The target is a thioesterase domain-containing protein from Alphaproteobacteria, possibly one domain of a longer chain. The site lies where a helix meets neighbouring strands and loops, and the binder is a nanobody, numbered sequentially along its chain rather than by an antibody convention.

Target sequence: MTEKSAFTLLHPLRVRWAECDAQGIVFNVNYFLYFDVGMTEWLRALGFGGGAMLEFYTVHAEADYKGSARFDEMIHIGMRCARLGRTSMTLEAAIFRGDDVLTQGKLVYVHAEPKTQTKTPLPEDFVARVLEFEKTAPERG

Starting nanobody: QVQLQESGGGLVQAGGSLRLSCAVSGIDISGYNMYWYRQAPGKQRELVAIILIFGLAFYADSAKGRFTISRDNTKNTVYLQMDNLKPEDTAVYYCNAKYEDDDYWGQGTQVTVSS

Folding the sequences together gives this model.
Amino acid sequence: MTEKSAFTLLHPLRVRWAECDAQGIVFNVNYFLYFDVGMTEWLRALGFGGGAMLEFYTVHAEADYKGSARFDEMIHIGMRCARLGRTSMTLEAAIFRGDDVLTQGKLVYVHAEPKTQTKTPLPEDFVARVLEFEKTAPERG
Amino acid sequence: QVQLQESGGGLVQAGGSLRLSCAVSGIDISGYNMYWYRQAPGKQRELVAIILIFGLAFYADSAKGRFTISRDNTKNTVYLQMDNLKPEDTAVYYCNAKYEDDDYWGQGTQVTVSS
């Protein structure tokens, strides 16, 4: 369900010309830039910004484009955790203009040691904060 | 002060390889999307590759299958591995860091590919 009310994190962003084609329409690849903004702000809202961001890596990303954002529009980036595994998690993303969904995303992140890139368990305090933060409990496993 | 310093360019024969590095100081690249651009003489600067904050990468069509962007946030450094180089890859290559209003550029490194 891609309803705006499902997201605790909703990050406002004004579309910039650099993100758009000559007609002022956002290039599809730039929605992945928006998802990364959402992930960054989601981690910050959980209290896991700064150095903790070094421990997360995207291993899968997909987007489903339903409408187009245009130059100078205000959009909201929604991010929520849909699934918590041992070393990975799945986030659902959505880009809204008002209540209209423009793009839906699904992103899989792994938790790993930055120097070795060896997968490590999601920290217990991180998992606890996610469970406390999200309106709908993530699936486990 | 923010500084992006490209290195690893040079002269190489067609079919060869080079690895470009972009060493960054003054900011922590873990918070930035990182880009490689290039500009050949008389041409406009063009995007080559992007690597996002959490590691997702994208390539221009001319680079797909031959170039690999990577980042090492612990060394505050971004790389462009360039394989199977062609004379049309001859250009000055620029590193760029972007997030929201921040937009930082390096001075560039020359890559010259002889036939």

Every structure and change in binding described here is a computed prediction, not an experimental observation. Each variant is built on, and compared with, the best design so far, called the template. Swaps are always in the binder.

Does proline in place of Leu52, with tyrosine in place of Asp101, make a better binder? No, a far worse one by prediction. In the template, CDR2's Leu52 rests on the target's Phe32, Leu33 and Asp36, and CDR3's Asp101 forms a salt bridge with target Arg16. The variant has no reliable pose. Proline may distort the loop and tyrosine gives up the charge, but their effects cannot be separated.

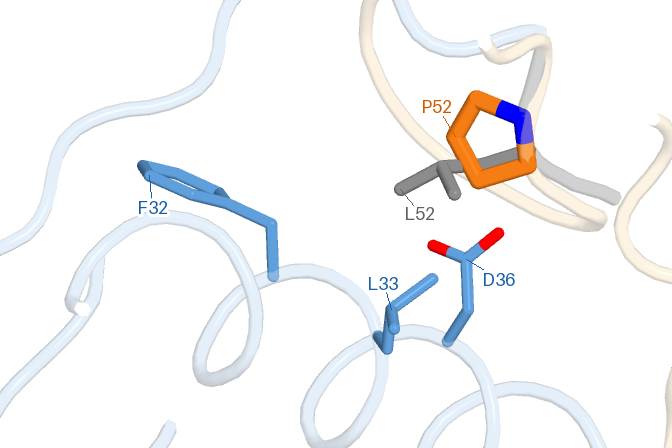
Proline in place of Leu52, overlaid on the template's pose by target Phe32, Leu33 and Asp36, with the old side chain gray, the new orange and target residues blue. Only one of the repeated predictions is pictured each time, with dashes for its possible hydrogen bonds; some don't hold up in repeat predictions, and the text doesn't count them.

Would isoleucine in place of Leu52, with tryptophan in place of Tyr99, bind better or worse than the template? Far worse, the model predicts. Tyr99, in CDR3, lies against the target's Val37 and Thr40, and the variant cannot be placed with confidence. Both swaps look conservative, yet isoleucine branches nearer the backbone and tryptophan is bulkier, so either might spoil the fit.

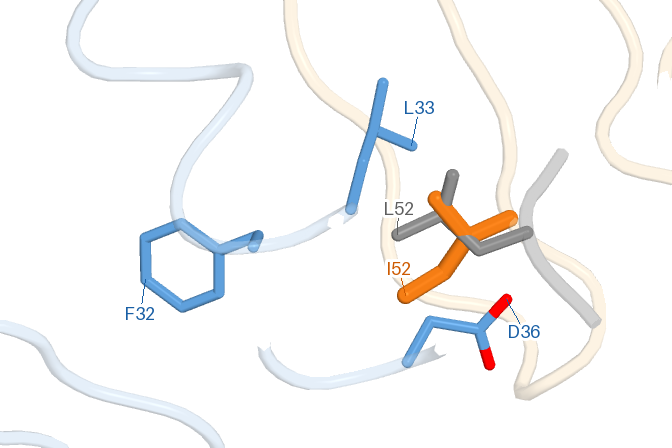
Isoleucine in place of Leu52, with target Phe32, Leu33 and Asp36.

Does the variant with phenylalanine in place of Ile53 lose affinity? Yes, the predicted loss is large. This CDR2 residue hydrogen-bonds to target Asp36 through its backbone, which phenylalanine could also do in principle. No dependable pose emerges, so the contacts leave the loss unexplained, though the ring may be hard to accommodate.

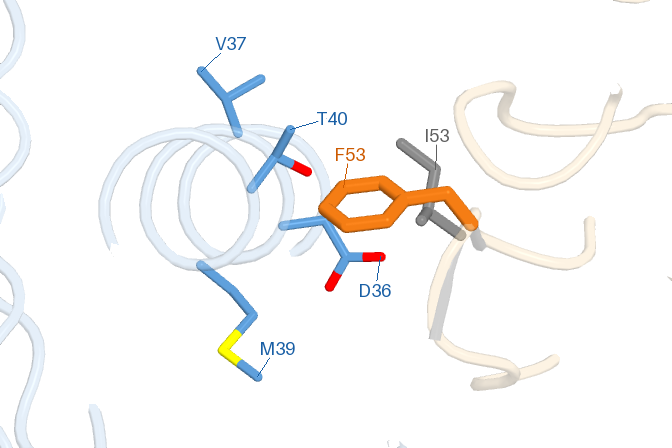
Phenylalanine in place of Ile53, overlaid on the template's pose near target Asp36, Val37, Met39 and Thr40.

A quick check on proline in place of Ile53: gain, loss or wash? A large computed loss, again with no trustworthy pose. Proline has no backbone NH to offer target Asp36, and it restricts the loop's shape. Since phenylalanine keeps that NH and also fares badly, the side chain's shape probably matters too.

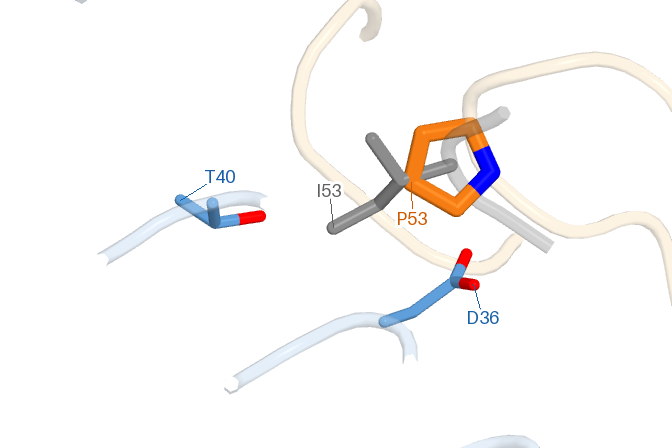
Proline in place of Ile53, overlaid on the template's pose near target Asp36 and Thr40.

What would you expect from threonine in place of Phe58? Expect weaker binding, a plain setback though milder than the earlier ones. Phe58, in CDR2, covers the target's Val29 and Phe32. The variant's pose is uncertain, but a small polar side chain probably cannot cover this hydrophobic patch as a ring does.

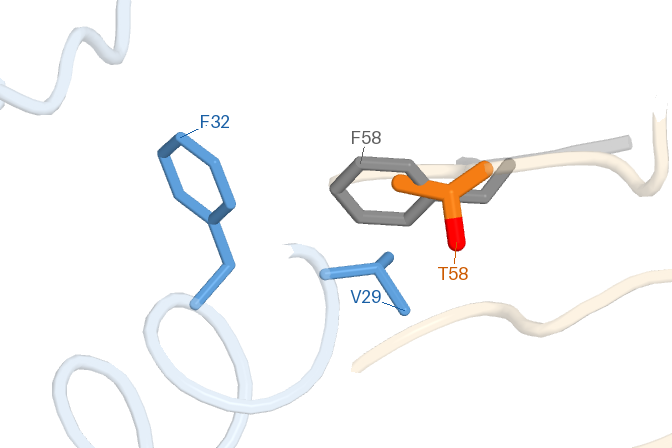
Threonine in place of Phe58, with target Val29 and Phe32.

Does aspartate in place of Ser30 improve the binder? No, it is predicted to be about the same. Serine at this CDR1 position touches target Leu54, and so does aspartate, whose charge finds no partner. The starting design remains the template.

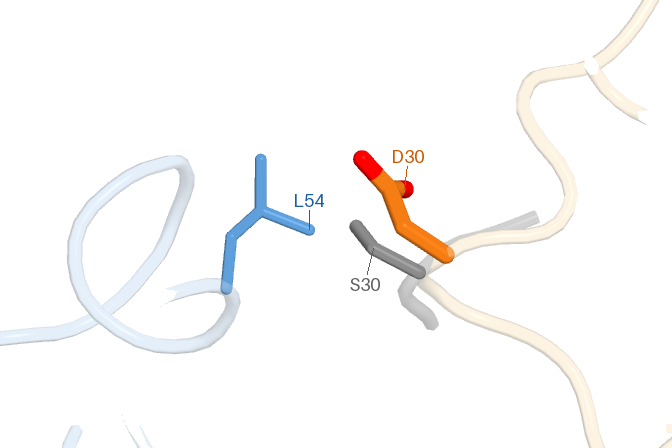
Aspartate in place of Ser30, with target Leu54.

Would arginine in place of Tyr99 bind better or worse? Neither, as modelled. Tyrosine's packing on target Val37 and Thr40 disappears, and arginine makes no lasting contact. The binder's Phe54 also leaves Thr40, while its Glu100 is no longer close to the like-charged target Glu41. Relief of that repulsion may offset the lost packing, or the packing may be worth little. The swap is not kept.

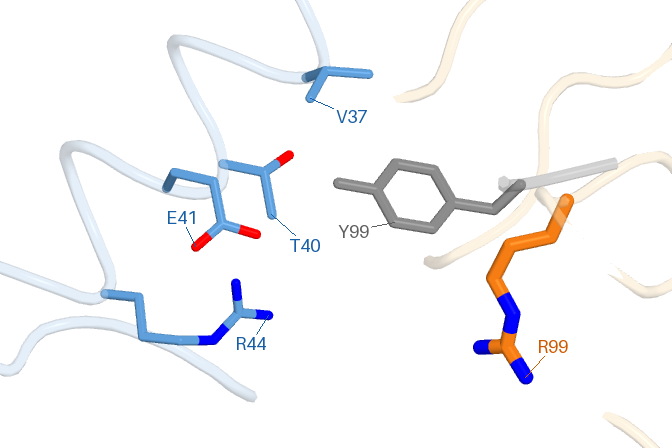
Arginine in place of Tyr99, with target Val37, Thr40, Glu41 and Arg44.

Does arginine in place of Ile53, with tryptophan in place of Leu56, cost affinity? Yes, a great deal by prediction. The template has Ile53's backbone bonded to target Asp36 and Leu56, also in CDR2, against target Phe32, whereas the variant finds no convincing pose. Two larger side chains may crowd the loop, and neither can be singled out.

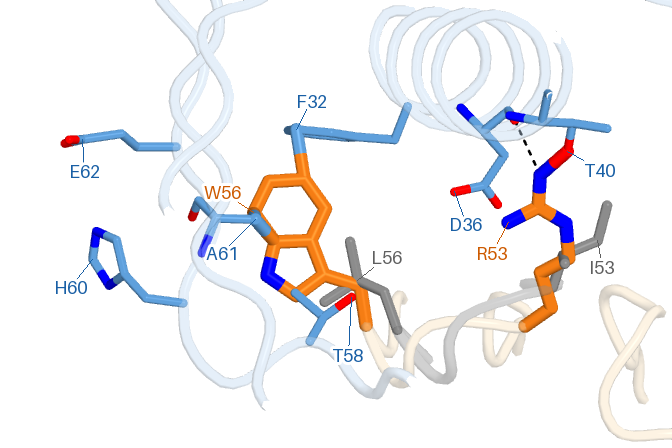
Arginine in place of Ile53 and tryptophan in place of Leu56, with target residues including Phe32, Asp36, Thr40 and Thr58.

Arginine in place of both Ser30 and Phe54: gain, loss or wash? A plain predicted gain, and this variant becomes the template. Phe54, in CDR2, sits among the target's Asp36, Met39, Thr40, Leu43, Phe56 and Tyr109. Arg54 still packs on Met39, Phe56 and Tyr109 and keeps a backbone-to-backbone hydrogen bond with Thr58. It adds a salt bridge to Asp36 and hydrogen bonds to Thr40 and the backbones of Asp36 and Gly50.

Arginine's long stem and charged tip seem suited to a hydrophobic pocket that also holds an acid. Meanwhile, position 30 trades its contact with target Leu54 for a salt bridge to target Glu55. The pose shifts as well, and the credit cannot be assigned to either swap alone.

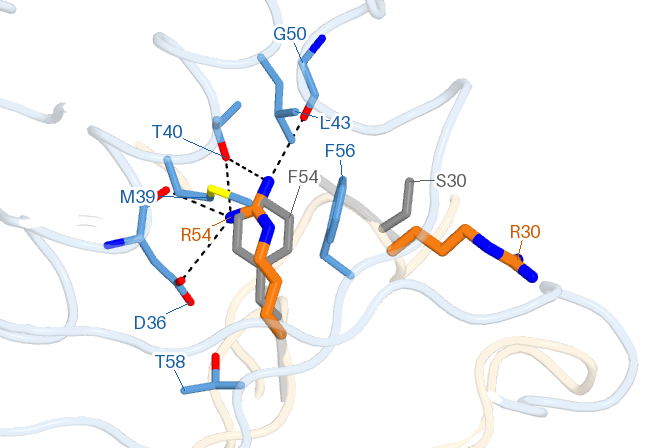
Arginine in place of Phe54 and Ser30, with target residues including Asp36, Met39, Thr40, Gly50 and Phe56.

What would you expect from phenylalanine in place of Asn33? Expect much stronger binding, so this is the new template. Asparagine at this CDR1 position touches only target Leu33, whereas the ring spans Leu33, Asp36 and Val37, probably burying more of the helix's hydrophobic face. Elsewhere, Arg30 gains a hydrogen bond to the backbone of target Ala52, and Arg54 gains packing and a backbone hydrogen bond with Asp36. The binder's Leu52 loses touch with Asp36, and its Leu56 with target Ala61.

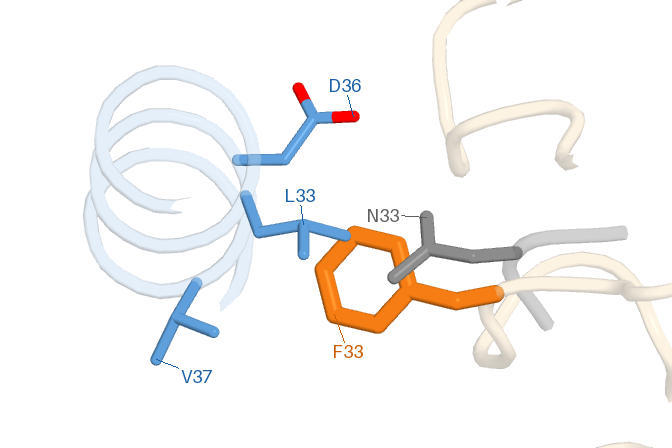
Phenylalanine in place of Asn33, with target Leu33, Asp36 and Val37.

Does alanine in place of Leu56 make a better binder? No, the prediction is far worse. Leu56 now leans on target Thr58, and alanine keeps no consistent contact. Arg54 also loses its salt bridge to Asp36, its hydrogen bond to that residue's backbone and its packing on Thr40. Leucine may both cover the strand and help seat CDR2.

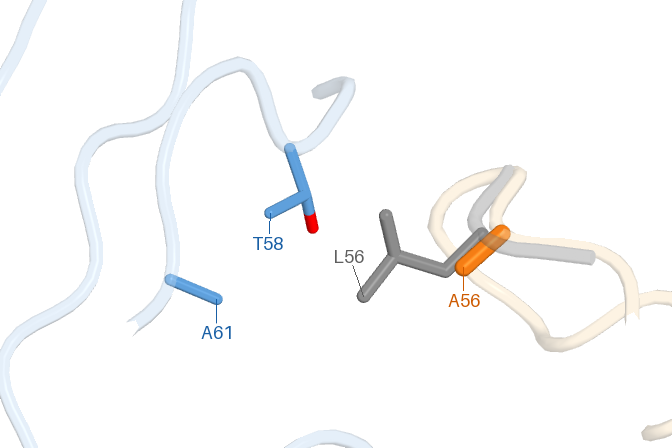
Alanine in place of Leu56, with target Thr58 and Ala61.

Would proline in place of Arg30, with phenylalanine in place of Leu52, bind better or worse? Far worse, according to the model. Arg30's links to target Glu55 and Ala52 give way to a glancing contact with Gly51. Phe52 retains leucine's packing on target Phe32 and Leu33 and reaches Asp36, while Arg54 loses the same contacts as in the previous variant. The missing charge, the stiffened CDR1 or the larger ring could each contribute.

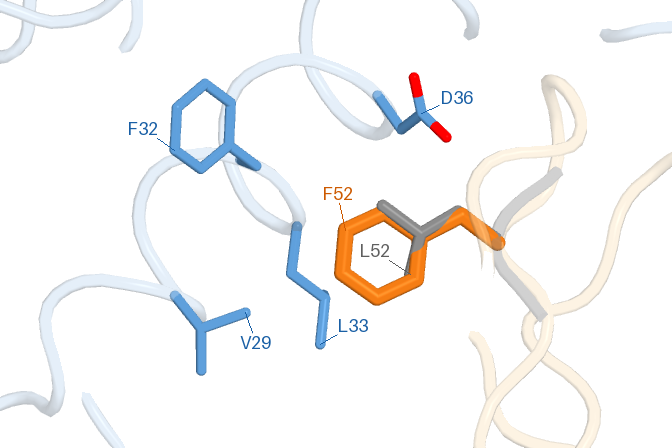
Phenylalanine in place of Leu52, with target Val29, Phe32, Leu33 and Asp36.

Does the variant with asparagine in place of Leu52 and histidine in place of Leu56 lose affinity? Yes, heavily by prediction, and no credible pose remains. The leucines lie on the target's Phe32 and Leu33, and on its Thr58, respectively. More polar replacements probably suit that packing poorly, though their separate costs are unknown.

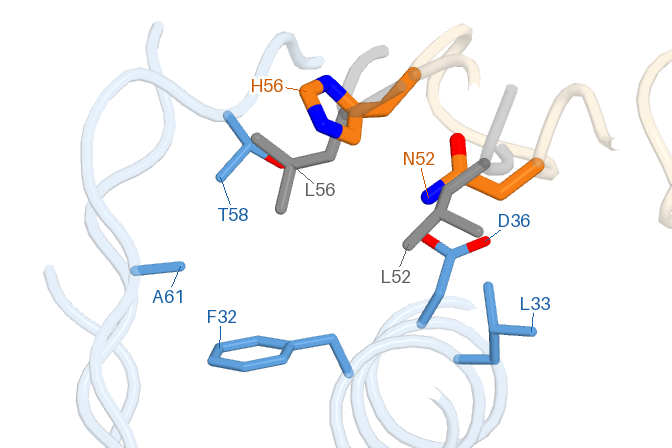
Asparagine in place of Leu52 and histidine in place of Leu56, with target Phe32, Leu33, Asp36, Thr58 and Ala61.

Asparagine in place of Arg54, with tyrosine in place of Phe58: gain, loss or wash? A large modelled loss, with no secure pose. Asparagine lacks the charge for target Asp36 and is probably too short to fill the pocket by Met39, Phe56 and Tyr109. Tyrosine brings a hydroxyl to the hydrophobic patch at target Val29 and Phe32, so either swap could be responsible.

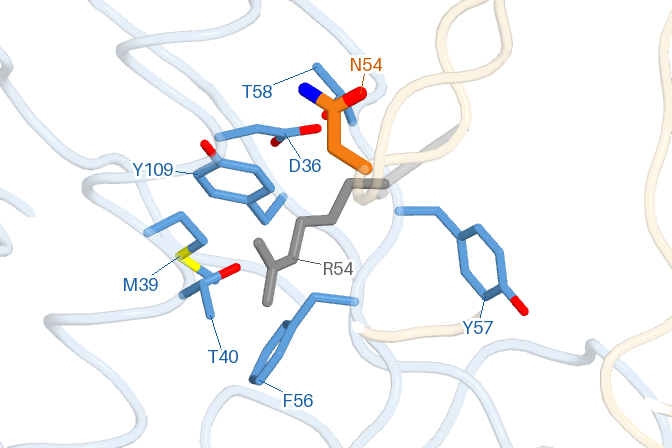
Asparagine in place of Arg54, overlaid on the template's pose among target residues including Asp36, Met39, Thr40, Phe56 and Tyr109.

What would you expect from isoleucine in place of Tyr35? Expect roughly unchanged binding, so the template stands. This CDR1 tyrosine only grazes target Leu33, and isoleucine makes no persistent contact. Leu52 regains Asp36, while Arg54 again loses its salt bridge, its hydrogen bond to Asp36's backbone and its packing on Thr40. Since those losses cost little here, they are unlikely by themselves to explain the earlier drops.

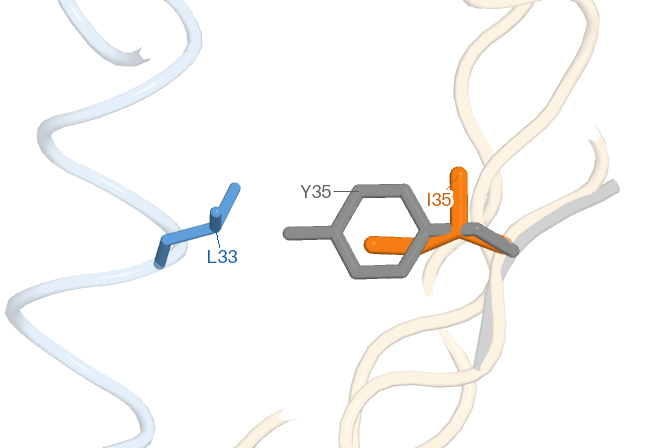
Isoleucine in place of Tyr35, with target Leu33.

The best design overall carries arginine in place of Ser30 and Phe54, and phenylalanine in place of Asn33. It is predicted to bind far better than the start, with a confidently modelled interface.

Final nanobody: QVQLQESGGGLVQAGGSLRLSCAVSGIDIRGYFMYWYRQAPGKQRELVAIILIRGLAFYADSAKGRFTISRDNTKNTVYLQMDNLKPEDTAVYYCNAKYEDDDYWGQGTQVTVSS

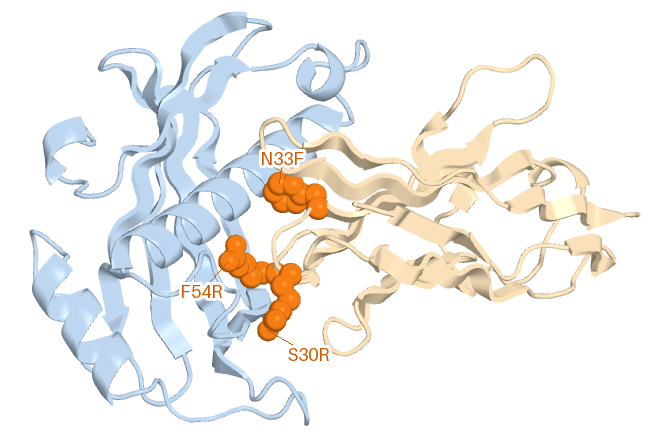
The whole final complex, with the target pale blue, the binder pale orange and the side chains that differ from the start as orange spheres.

The predictions favor a binder that covers the target's helix with hydrophobic side chains: phenylalanine at 33 over Leu33 and Val37, leucine at 52 on Phe32 and Leu33, and phenylalanine at 58 on Val29 and Phe32. They also favor keeping Ile53, with its backbone bond to Asp36, and Leu56 against Thr58. Long, positive side chains at 30 and 54, supported as a pair, suit Glu55 and the pocket around Asp36.

Positions 35 and 99 each tolerate the one swap tried alone there, without benefit. On these predictions, avoid proline or added bulk at 53, small side chains at 56 and 58, and replacing Leu52, although that last warning rests entirely on paired swaps.